# Substitutions in an antibody Fv modelled against SEL1L family member 3

The target, SEL1L family member 3 (possibly a single domain of it): CFSLNPCDSSFFSIFVIYFRHEALLHYVLAAEAGIEVSQTNLAHICEEKPELARRYLATNCVWRYYNFSISQINAPAFAYLKMGDFYYYGYQNHSKDLELSVRMYAKAALEGESQGFFNLALLMEEGNSIPPYILDHLEINRTLHSSNISILQELYQR

The starting Fv, numbered sequentially along each chain: VH: QVQLQESGPGLVKPSQTLSLTCTVSGGSSTNNLDDWSWIRQPPGKGLEWIGVIYFRRKTSYSPSLKSRVSISWDTSKNQFSLKLSSVTPADTAVYYCARTGDNSLSGDLGYWGQGTMVTVSS VL: QSALTQPPSVSGTPGQSVTISCAGANNDVGSYDYVSWYQQLPGTAPKLMIYKVSTRPSGIPDRFSGSKSGNTASLTISGLQAEDEADYYCASYQSGGRTVFGTGTKLTVL

Predicted structure:
């Protein structure tokens, strides 16, 4: 048992705290060297263990490492969904940016992630337009869809 | 800080395949929505778009070159390549690789390589 | 695919304003929401000057401005300087992931 669970022995607590500190250092070194798996893992740790992140990492570590991850060619679709949400709602000192939110959800959709298509449809229902560049990347034929309603229907069906 | 550099032979004989590589480097990359394009410019003439590879493996090519062109990405080397088959002297040009600009949703080409001259001559 | 039409050349004197036009043959500029402009100095790669019709990338002087009316986009360079002498290309994003370049305009600063 560890930090979120009160069952504990002092030896295991000290060892696990030391091991987690050492693992965080290795994740940071690899993430800063551009290793995508380390970036995603570190972002998850920052998000799931905010007290550990606050103590040993930068105050914006969730944003920093998801943002690094989406810059990598092999970024997982989940990282795009997270950054899409961050741009949609705003995150810490980072303002909303609906254009970037659309771009992130589009990347998730390009990976075959149906949540990306669904989130784009929700943005359209809220009155946001999806740029033609994005629709073309998603292989939505703009000449066949002369209205937002038919584009919405295709996005939801995907 | 993204930087692009073309490489490949400067002289190619007619009927052979022109093969160029664009090496991508830089201190930090932007997001992975970027498109990676090849453009050429014959001497004294204008810019001609050849094609694009975007996210992983999807491609689109100029209709006039589509039967002879392929663009591919090598993830392990962070490079993308152009192959243009059955070349003629009309394919003589400076060849550029390019990437879409930061955070743009417009398809604009914000980053360009220096260009490499390819001459097709017997 | 057909090139966007630009005048072959334009000229001006230092301090003057010049405008370079970019027109599509079949409403190409008016049918697509995104037009960009590139400056190409002799012997160098093109440099993005304007995107999304009128937006300047960071580092581009505000004397470069873009606009669109109907099927014609325009690049206006005010306060013309000697270093503005270059070739200028417009480009339009077309459906199917294509980029179509204009025919190019040589700007001469007298």
């Amino acid at each position: 048992c560890f930090s979120l669970n009160p069952c504990d022995s002092s030896f295991f607590s000290i060892f696990v705290i030391y091991f987690r500190h050492e693992a965080l250092l290795h994740y940071v070194l690899a993430a800063e060297a551009g290793i995508e798996v380390s970036q995603t893992n570190l972002a998850h740790i920052c998000e799931e263990k905010p007290e550990l992140a606050r103590r040993y990492l930068a105050t914006n570590c969730v944003w920093r490492y998801y943002n690094f991850s989406i810059s990598q060619i092999n970024a997982p679709a989940f990282a795009y969904l997270k950054m899409g949400d961050f741009y949609y709602y705003g995150y810490q000192n980072h303002s909303k940016d609906l254009e970037l939110s659309v771009r992130m959800y589009a990347k998730a959709a390009l990976e075959g992630e149906s949540q990306g298509f669904f989130n784009l449809a929700l943005l359209m229902e809220e009155g946001n337009s999806i740029p033609p560049y994005i629709l073309d990347h998603l292989e939505i034929n703009r000449t066949l869809h002369s209205s937002n309603i038919s584009i919405l229907q295709e996005l939801y069906q995907r | 800080q993204v930087q692009l550099q073309e490489s490949g032979p400067g002289l190619v004989k007619p009927s052979q395949t022109l093969s160029l590589t664009c090496t991508v480097s830089g201190g930090s990359s932007t997001n992975n929505l970027d498109d990676w394009s090849w453009i050429r410019q014959p001497p004294g003439k204008g810019l001609e778009w050849i094609g694009v590879i975007y996210f992983r493996r999807k491609t689109s090519y100029s209709p006039s070159l589509k039967s002879r062109v392929s663009i591919s990405w090598d993830t392990s080397k962070n490079q993308f390549s152009l192959k243009l088959s059955s070349v003629t002297p009309a394919d003589t040009a400076v060849y550029y690789c390019a990437r879409t600009g930061d955070n743009s949703l417009s398809g604009d080409l914000g980053y360009w390589g220096q260009g490499t001259m390819v001459t097709v001559s017997s | 695919q057909s090139a966007l039409t630009q005048p072959p050349s334009v000229s001006g004197t230092p301090g003057q304003s010049v405008t370079i036009s970019c027109a599509g043959a079949n409403n190409d500029v008016g049918s697509y929401d995104y037009v960009s402009w590139y400056q190409q100095l002799p012997g160098t790669a093109p440099k993005l000057m304007i995107y999304k019709v009128s937006t300047r990338p960071s580092g581009i002087p505000d004397r470069f401005s873009g606009s669109k009316s109907g099927n014609t986009a325009s690049l206006t360079i005010s306060g013309l300087q000697a270093e503005d002498e270059a070739d200028y290309y417009c480009a339009s994003y077309q459906s199917g992931g294509r980029t179509v370049f204009g025919t190019g305009t040589k700007l001469t600063v007298l």

Structures and binding changes were computed rather than measured, reflecting how a structure prediction model judged each variant's interface.

## 1. Heavy N32M/light Y93I

The first candidate, heavy N32M/light Y93I, was predicted to bind worse than the starting design. In CDR-H1, heavy N32 had rested against target Y80 and K107, with a backbone hydrogen bond to K107. In CDR-L3, light Y93 had lain against target Y133 and D136 and hydrogen-bonded to D136. Neither methionine nor isoleucine offers a comparable polar group, which may have mattered, but the complex could not be modelled reliably. Both substitutions were dropped.

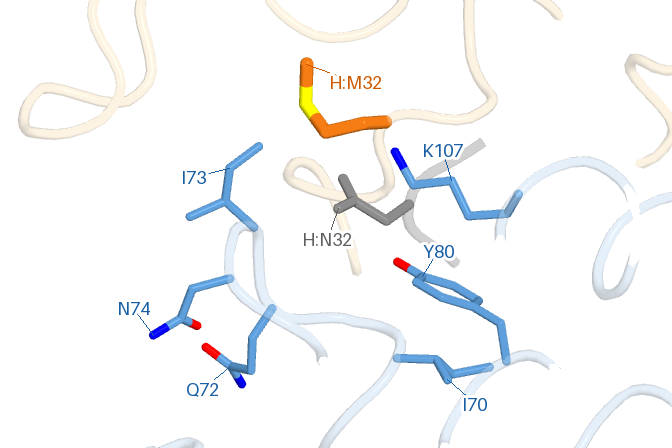
Heavy N32M near target I70, Q72, Y80 and K107, with the old side chain gray, the new one orange and target residues blue. Only one of the repeated predictions is pictured each time, with dashes for its possible hydrogen bonds; the text goes by what most predictions agree on, which may be fewer bonds.

## 2. Heavy S104W/light Y93H

Predicted affinity decreased with heavy S104W/light Y93H. Heavy S104, in CDR-H3, had bonded to target R103 through its backbone. Tryptophan retains that backbone but needs far more room, while histidine at light 93 is shorter than tyrosine and might not reach target D136. The uncertain placement of the Fv left both explanations open, and the starting design stood.

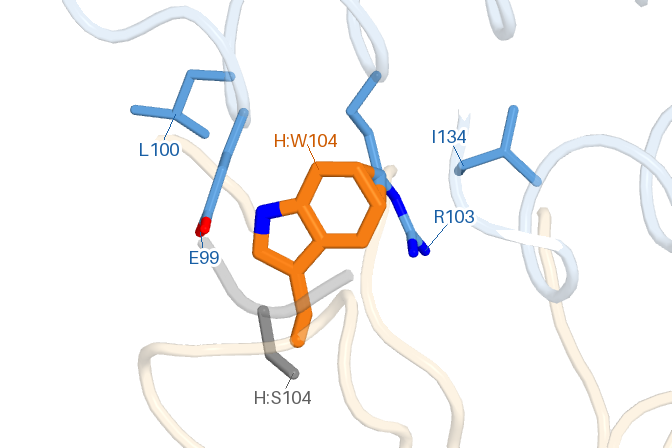
Heavy S104W with target E99, L100, R103 and I134.

## 3. Heavy D35W/F55I

Heavy D35W/F55I made the modelled interaction weaker and was discarded. Heavy D35, in CDR-H1, had hydrogen-bonded to target Y133 and H137, and heavy F55, in CDR-H2, had leaned on target K107. The pair put a bulky ring in place of a small carboxylate and a branched chain in place of a flat ring. Either could have disturbed the fit, but no dependable structure emerged to show which.

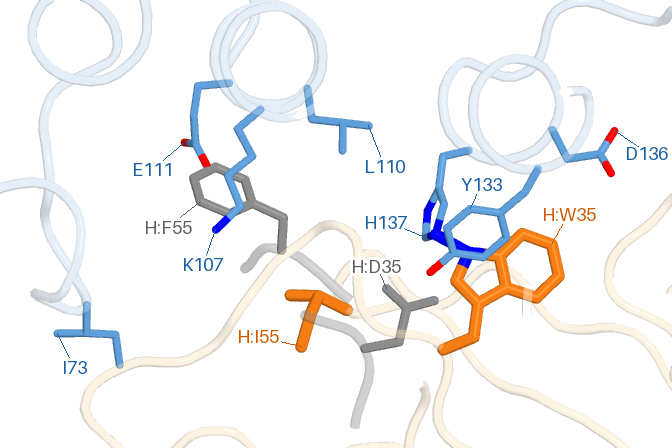
Heavy D35W/F55I with target K107, L110, Y133 and H137.

## 4. Heavy N32L/K58Y

The combination heavy N32L/K58Y was predicted to impair binding. Leucine resembles asparagine in size but brought no polar group to the site beside target Y80 and K107. Tyrosine removed the charge with which heavy K58, in CDR-H2, had formed a salt bridge to target E139. Lost polar pairing was a plausible cause, although the new contacts could not be established. Neither substitution was kept.

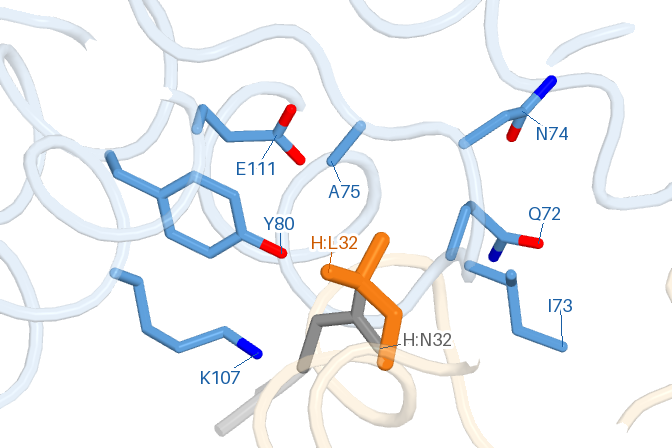
Heavy N32L laid onto the earlier design's pose, near target Q72, Y80 and K107.

## 5. Heavy G107L/light D33K

With heavy G107L/light D33K, the Fv was predicted to bind worse. Heavy G107, in CDR-H3, had only grazed target Y133, and light D33, in CDR-L1, had only grazed target P132. Such faint contacts did not explain the result, and the candidate had no trustworthy pose. Replacing glycine can restrict a loop's shape, and reversing a charge can upset its neighbours. The starting design remained the best design so far.

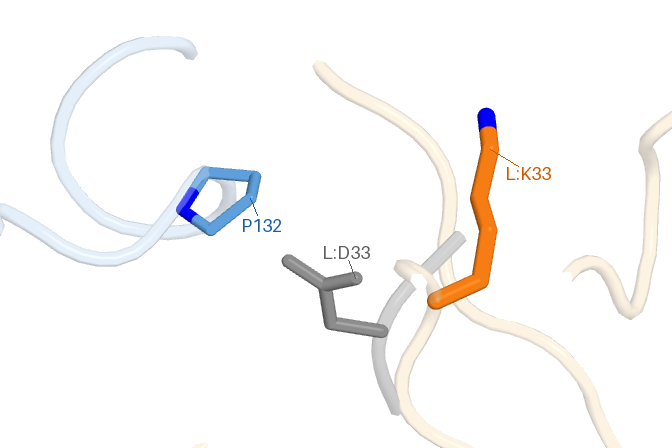
Light D33K laid onto the earlier design's pose, beside target P132.

## 6. Light T99W

The modelled interaction got stronger with light T99W. Neither threonine nor tryptophan at this CDR-L3 position touched the target consistently, but the neighbouring residues gained contacts. Light Y93 settled against target P132, and the backbones of light Q94 and G96 hydrogen-bonded to target R142 and D136, respectively. Heavy L105 lost its contact with target P131.

The benefit belonged to this lone substitution and was probably indirect, with the large ring supporting a favorable shape of CDR-L3. It was carried forward.

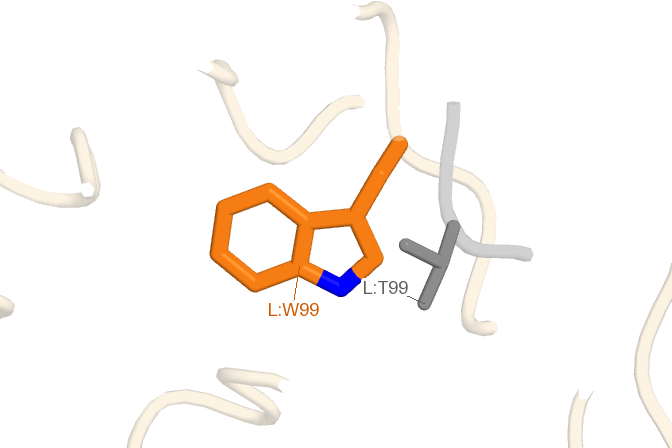
Light T99W, with no target residue close enough to be drawn.

## 7. Heavy F55M/light Y93V

Heavy F55M/light Y93V brought a large decrease in predicted affinity. In the best design so far, heavy F55 had rested on target L110, while light Y93 had covered target P132 and Y133 and bonded to D136. Methionine preserves much of phenylalanine's hydrophobic bulk, whereas valine has neither tyrosine's ring nor its hydroxyl. That made light Y93V the likelier cause, though the complex was too uncertain to confirm it. The pair was set aside.

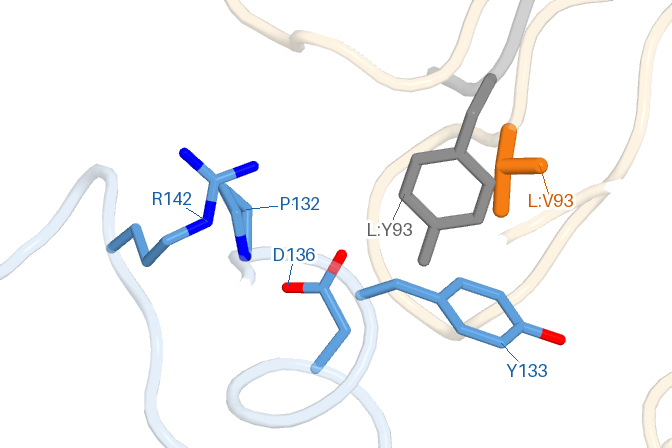
Light Y93V with target P132, Y133, D136 and R142.

## 8. Heavy Y54F/T59P

Heavy Y54F/T59P, both in CDR-H2, was predicted to improve binding. Heavy F54 lay against target H137 as tyrosine had, so that contact did not need the hydroxyl. Heavy 59 stayed clear of the target before and after. Elsewhere, heavy R57 gained hydrogen bonds to the side chain and backbone of target H137, and heavy N32 gained one to target K107. Heavy F55 left target L110, and heavy K58 lost its salt bridge to target E139.

Proline may have steadied a different loop shape, but the two effects could not be separated. Both substitutions joined light T99W in the best design so far.

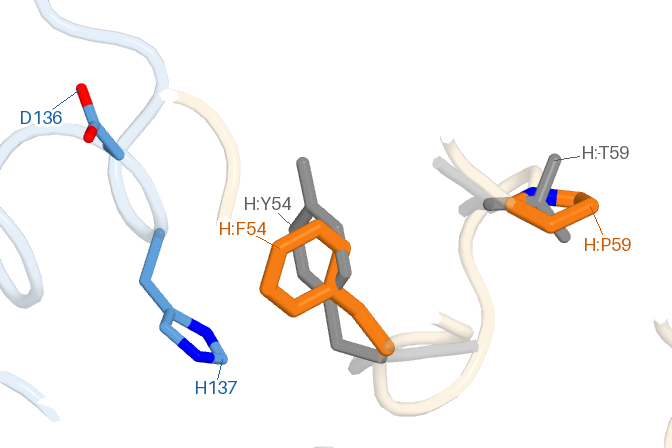
Heavy Y54F/T59P with target D136 and H137.

## 9. Heavy N32T/R57Y

The next candidate, heavy N32T/R57Y, was predicted to bind worse. Heavy N32 had hydrogen-bonded to target K107 and E111, but the shorter threonine only brushed them. Heavy R57 had bonded to target H137 and paired with target E139, whereas the uncharged tyrosine found no lasting partner. The salt bridge from heavy D34 to target R103 also disappeared. These polar losses probably accounted for the decline, and both substitutions were rejected.

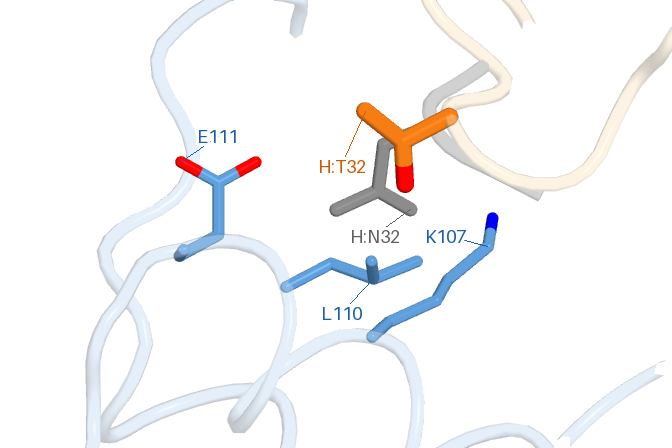
Heavy N32T with target K107, L110 and E111.

## 10. Heavy F55M/L105N

Predicted affinity increased with heavy F55M/L105N. Heavy F55 had no longer been making steady contact, but the flexible methionine nestled against target R103, A106, K107 and L110, with a backbone hydrogen bond to K107. In CDR-H3, heavy L105 had simply leaned on target E99, R103 and I134. Asparagine hydrogen-bonded to both charged residues and to the backbone of E99, while touching target P131 and I134.

The Fv also shifted. Heavy N32 left the backbone of target K107 and bonded to target Y80 and the backbones of I70 and Q72, while heavy T30 and N31 lost contacts. Both substitutions were kept, although neither could be credited alone. Heavy F55M had also been part of candidate 7, so its value had to be read in context.

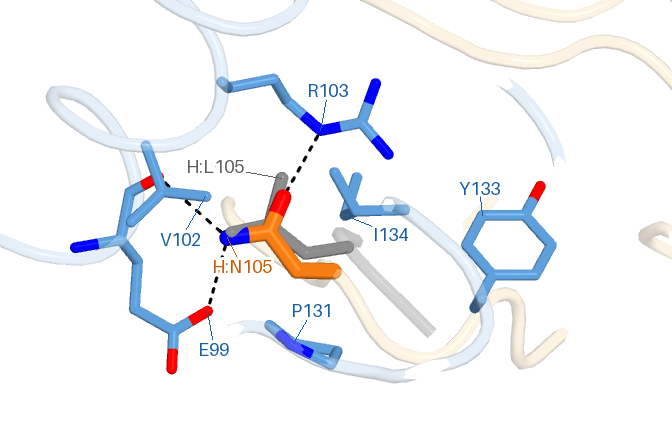
Heavy L105N with target E99, R103, P131 and I134.

## 11. Heavy S104P/N105L

Heavy S104P/N105L left predicted affinity essentially unchanged. Proline kept the backbone bond to target R103 and added contact with target E99 and L100. Leucine gave up the asparagine's hydrogen bonds but fitted against target E99, V102 and P131, with a backbone bond to target Y133. Light Y34 and W99 reached target Y133 as heavy D35 lost it.

Gains and losses apparently balanced, suggesting that asparagine was not essential at heavy 105. The best design so far was retained.

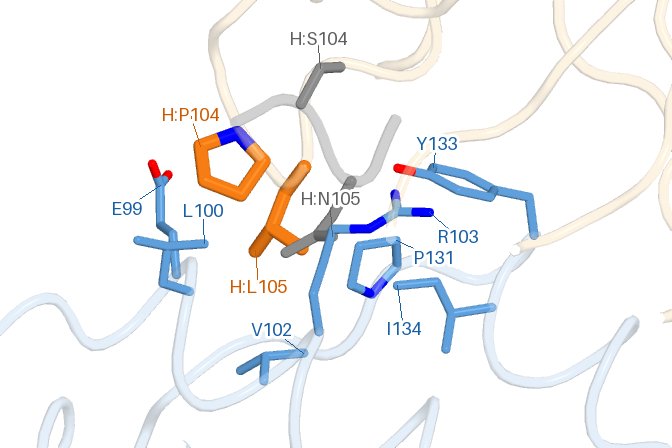
Heavy S104P/N105L with target E99, L100, V102, R103, P131 and Y133.

## 12. Heavy S29I/light Y93K

The modelled interaction became much weaker with heavy S29I/light Y93K. Heavy S29, in CDR-H1, had skimmed target N67, I70 and S71, and isoleucine made no steady contact. Lysine at light 93 only grazed target Y133 and D136, replacing neither the ring's contact nor the hydrogen bond, despite a charge opposite to that of D136. The Fv shifted, and heavy N32 lost its bonds to target I70, Q72 and Y80.

Every candidate lacking light Y93 had been predicted to bind worse, which pointed to the tyrosine, although it was never changed alone. This pair was also dropped.

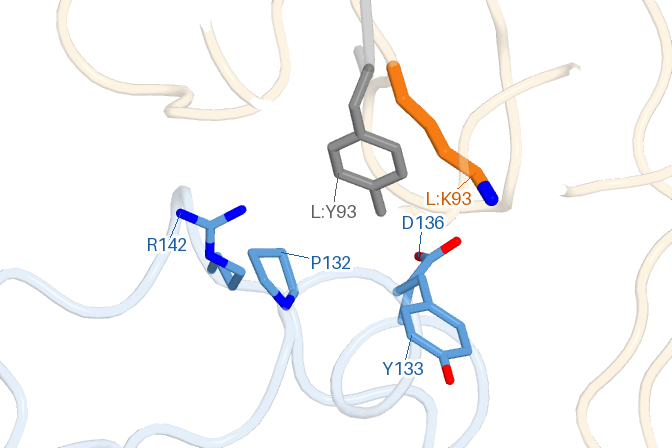
Light Y93K with target P132, Y133, D136 and R142.

## 13. Heavy N31D/T100L

Predicted binding was about the same with heavy N31D/T100L. Heavy 31, in CDR-H1, had no steady contact as either residue. Heavy 100, in CDR-H3, traded a faint touch on target Y133 for one on target R103. Heavy T30 and N105 gained contact with target L100 and R103, respectively, to little effect. Both substituted sites appeared peripheral, and the pair was not adopted.

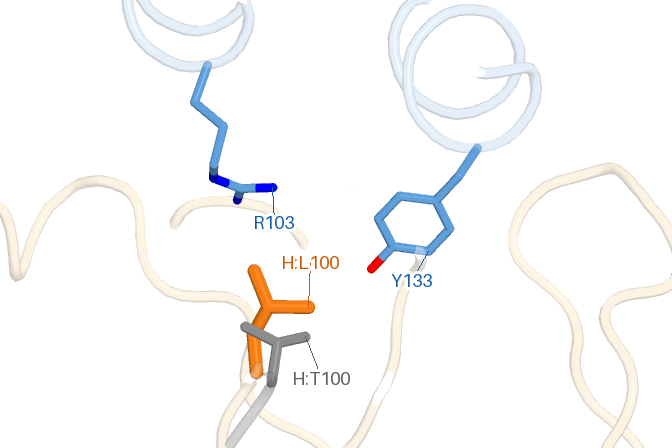
Heavy T100L with target R103 and Y133.

## 14. Heavy S29N

Heavy S29N made no appreciable difference to predicted affinity. Asparagine rested against target S71, which serine had only skimmed. A little more contact at the edge of the interface seemed to add nothing, and serine stayed.

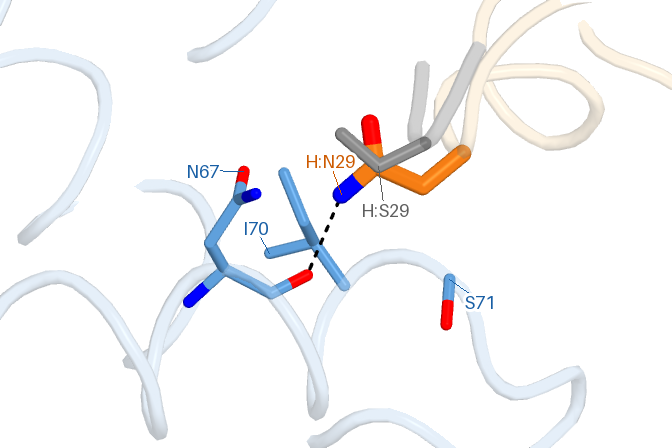
Heavy S29N with target N67, I70 and S71.

## The final design and what the target wants

The best design overall was candidate 10, carrying heavy Y54F/F55M/T59P/L105N and light T99W. Its interface was modelled with confidence, and it was predicted to bind far better than the starting Fv.

Final sequence: VH: QVQLQESGPGLVKPSQTLSLTCTVSGGSSTNNLDDWSWIRQPPGKGLEWIGVIFMRRKPSYSPSLKSRVSISWDTSKNQFSLKLSSVTPADTAVYYCARTGDNSNSGDLGYWGQGTMVTVSS VL: QSALTQPPSVSGTPGQSVTISCAGANNDVGSYDYVSWYQQLPGTAPKLMIYKVSTRPSGIPDRFSGSKSGNTASLTISGLQAEDEADYYCASYQSGGRWVFGTGTKLTVL

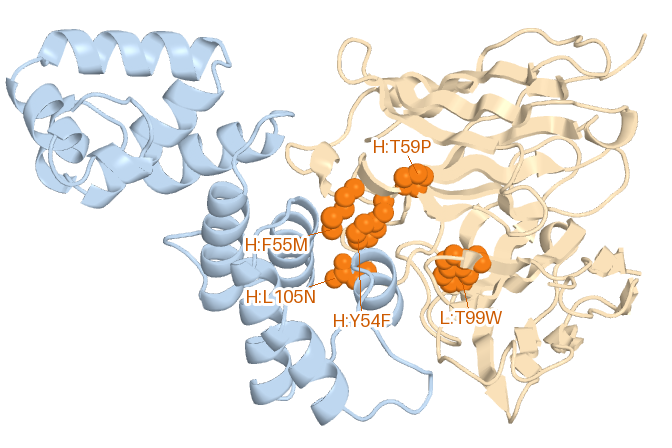
The whole final complex, with the target pale blue, the binder pale orange and side chains that differ from the start shown as orange spheres.

The predictions favored hydrophobic side chains on a largely helical site, surrounded by polar partners. Heavy L33 and M55 covered the target helix bearing R103 and K107, while heavy F54 lay against target L110, Y133, I134 and H137. Around them, heavy N32 hydrogen-bonded to target I70, Q72 and Y80. Salt bridges joined heavy D35 to target R103, heavy R57 to target E111, and heavy K58 to target E139. Heavy 105 accepted asparagine beside target E99, or leucine when paired with heavy P104.

On the light chain, the predictions favored tyrosine at 93, with its ring against target P132 and Y133 and a hydrogen bond to target D136. They also favored tryptophan at 99, apparently as loop support. Modest changes at heavy 29, 31 and 100 offered little. The evidence against other substitutions came from pairs, but it argued for avoiding replacement of light Y93 or heavy N32, loss of charge at heavy 35, 57 or 58, and large side chains at heavy 104 or 107.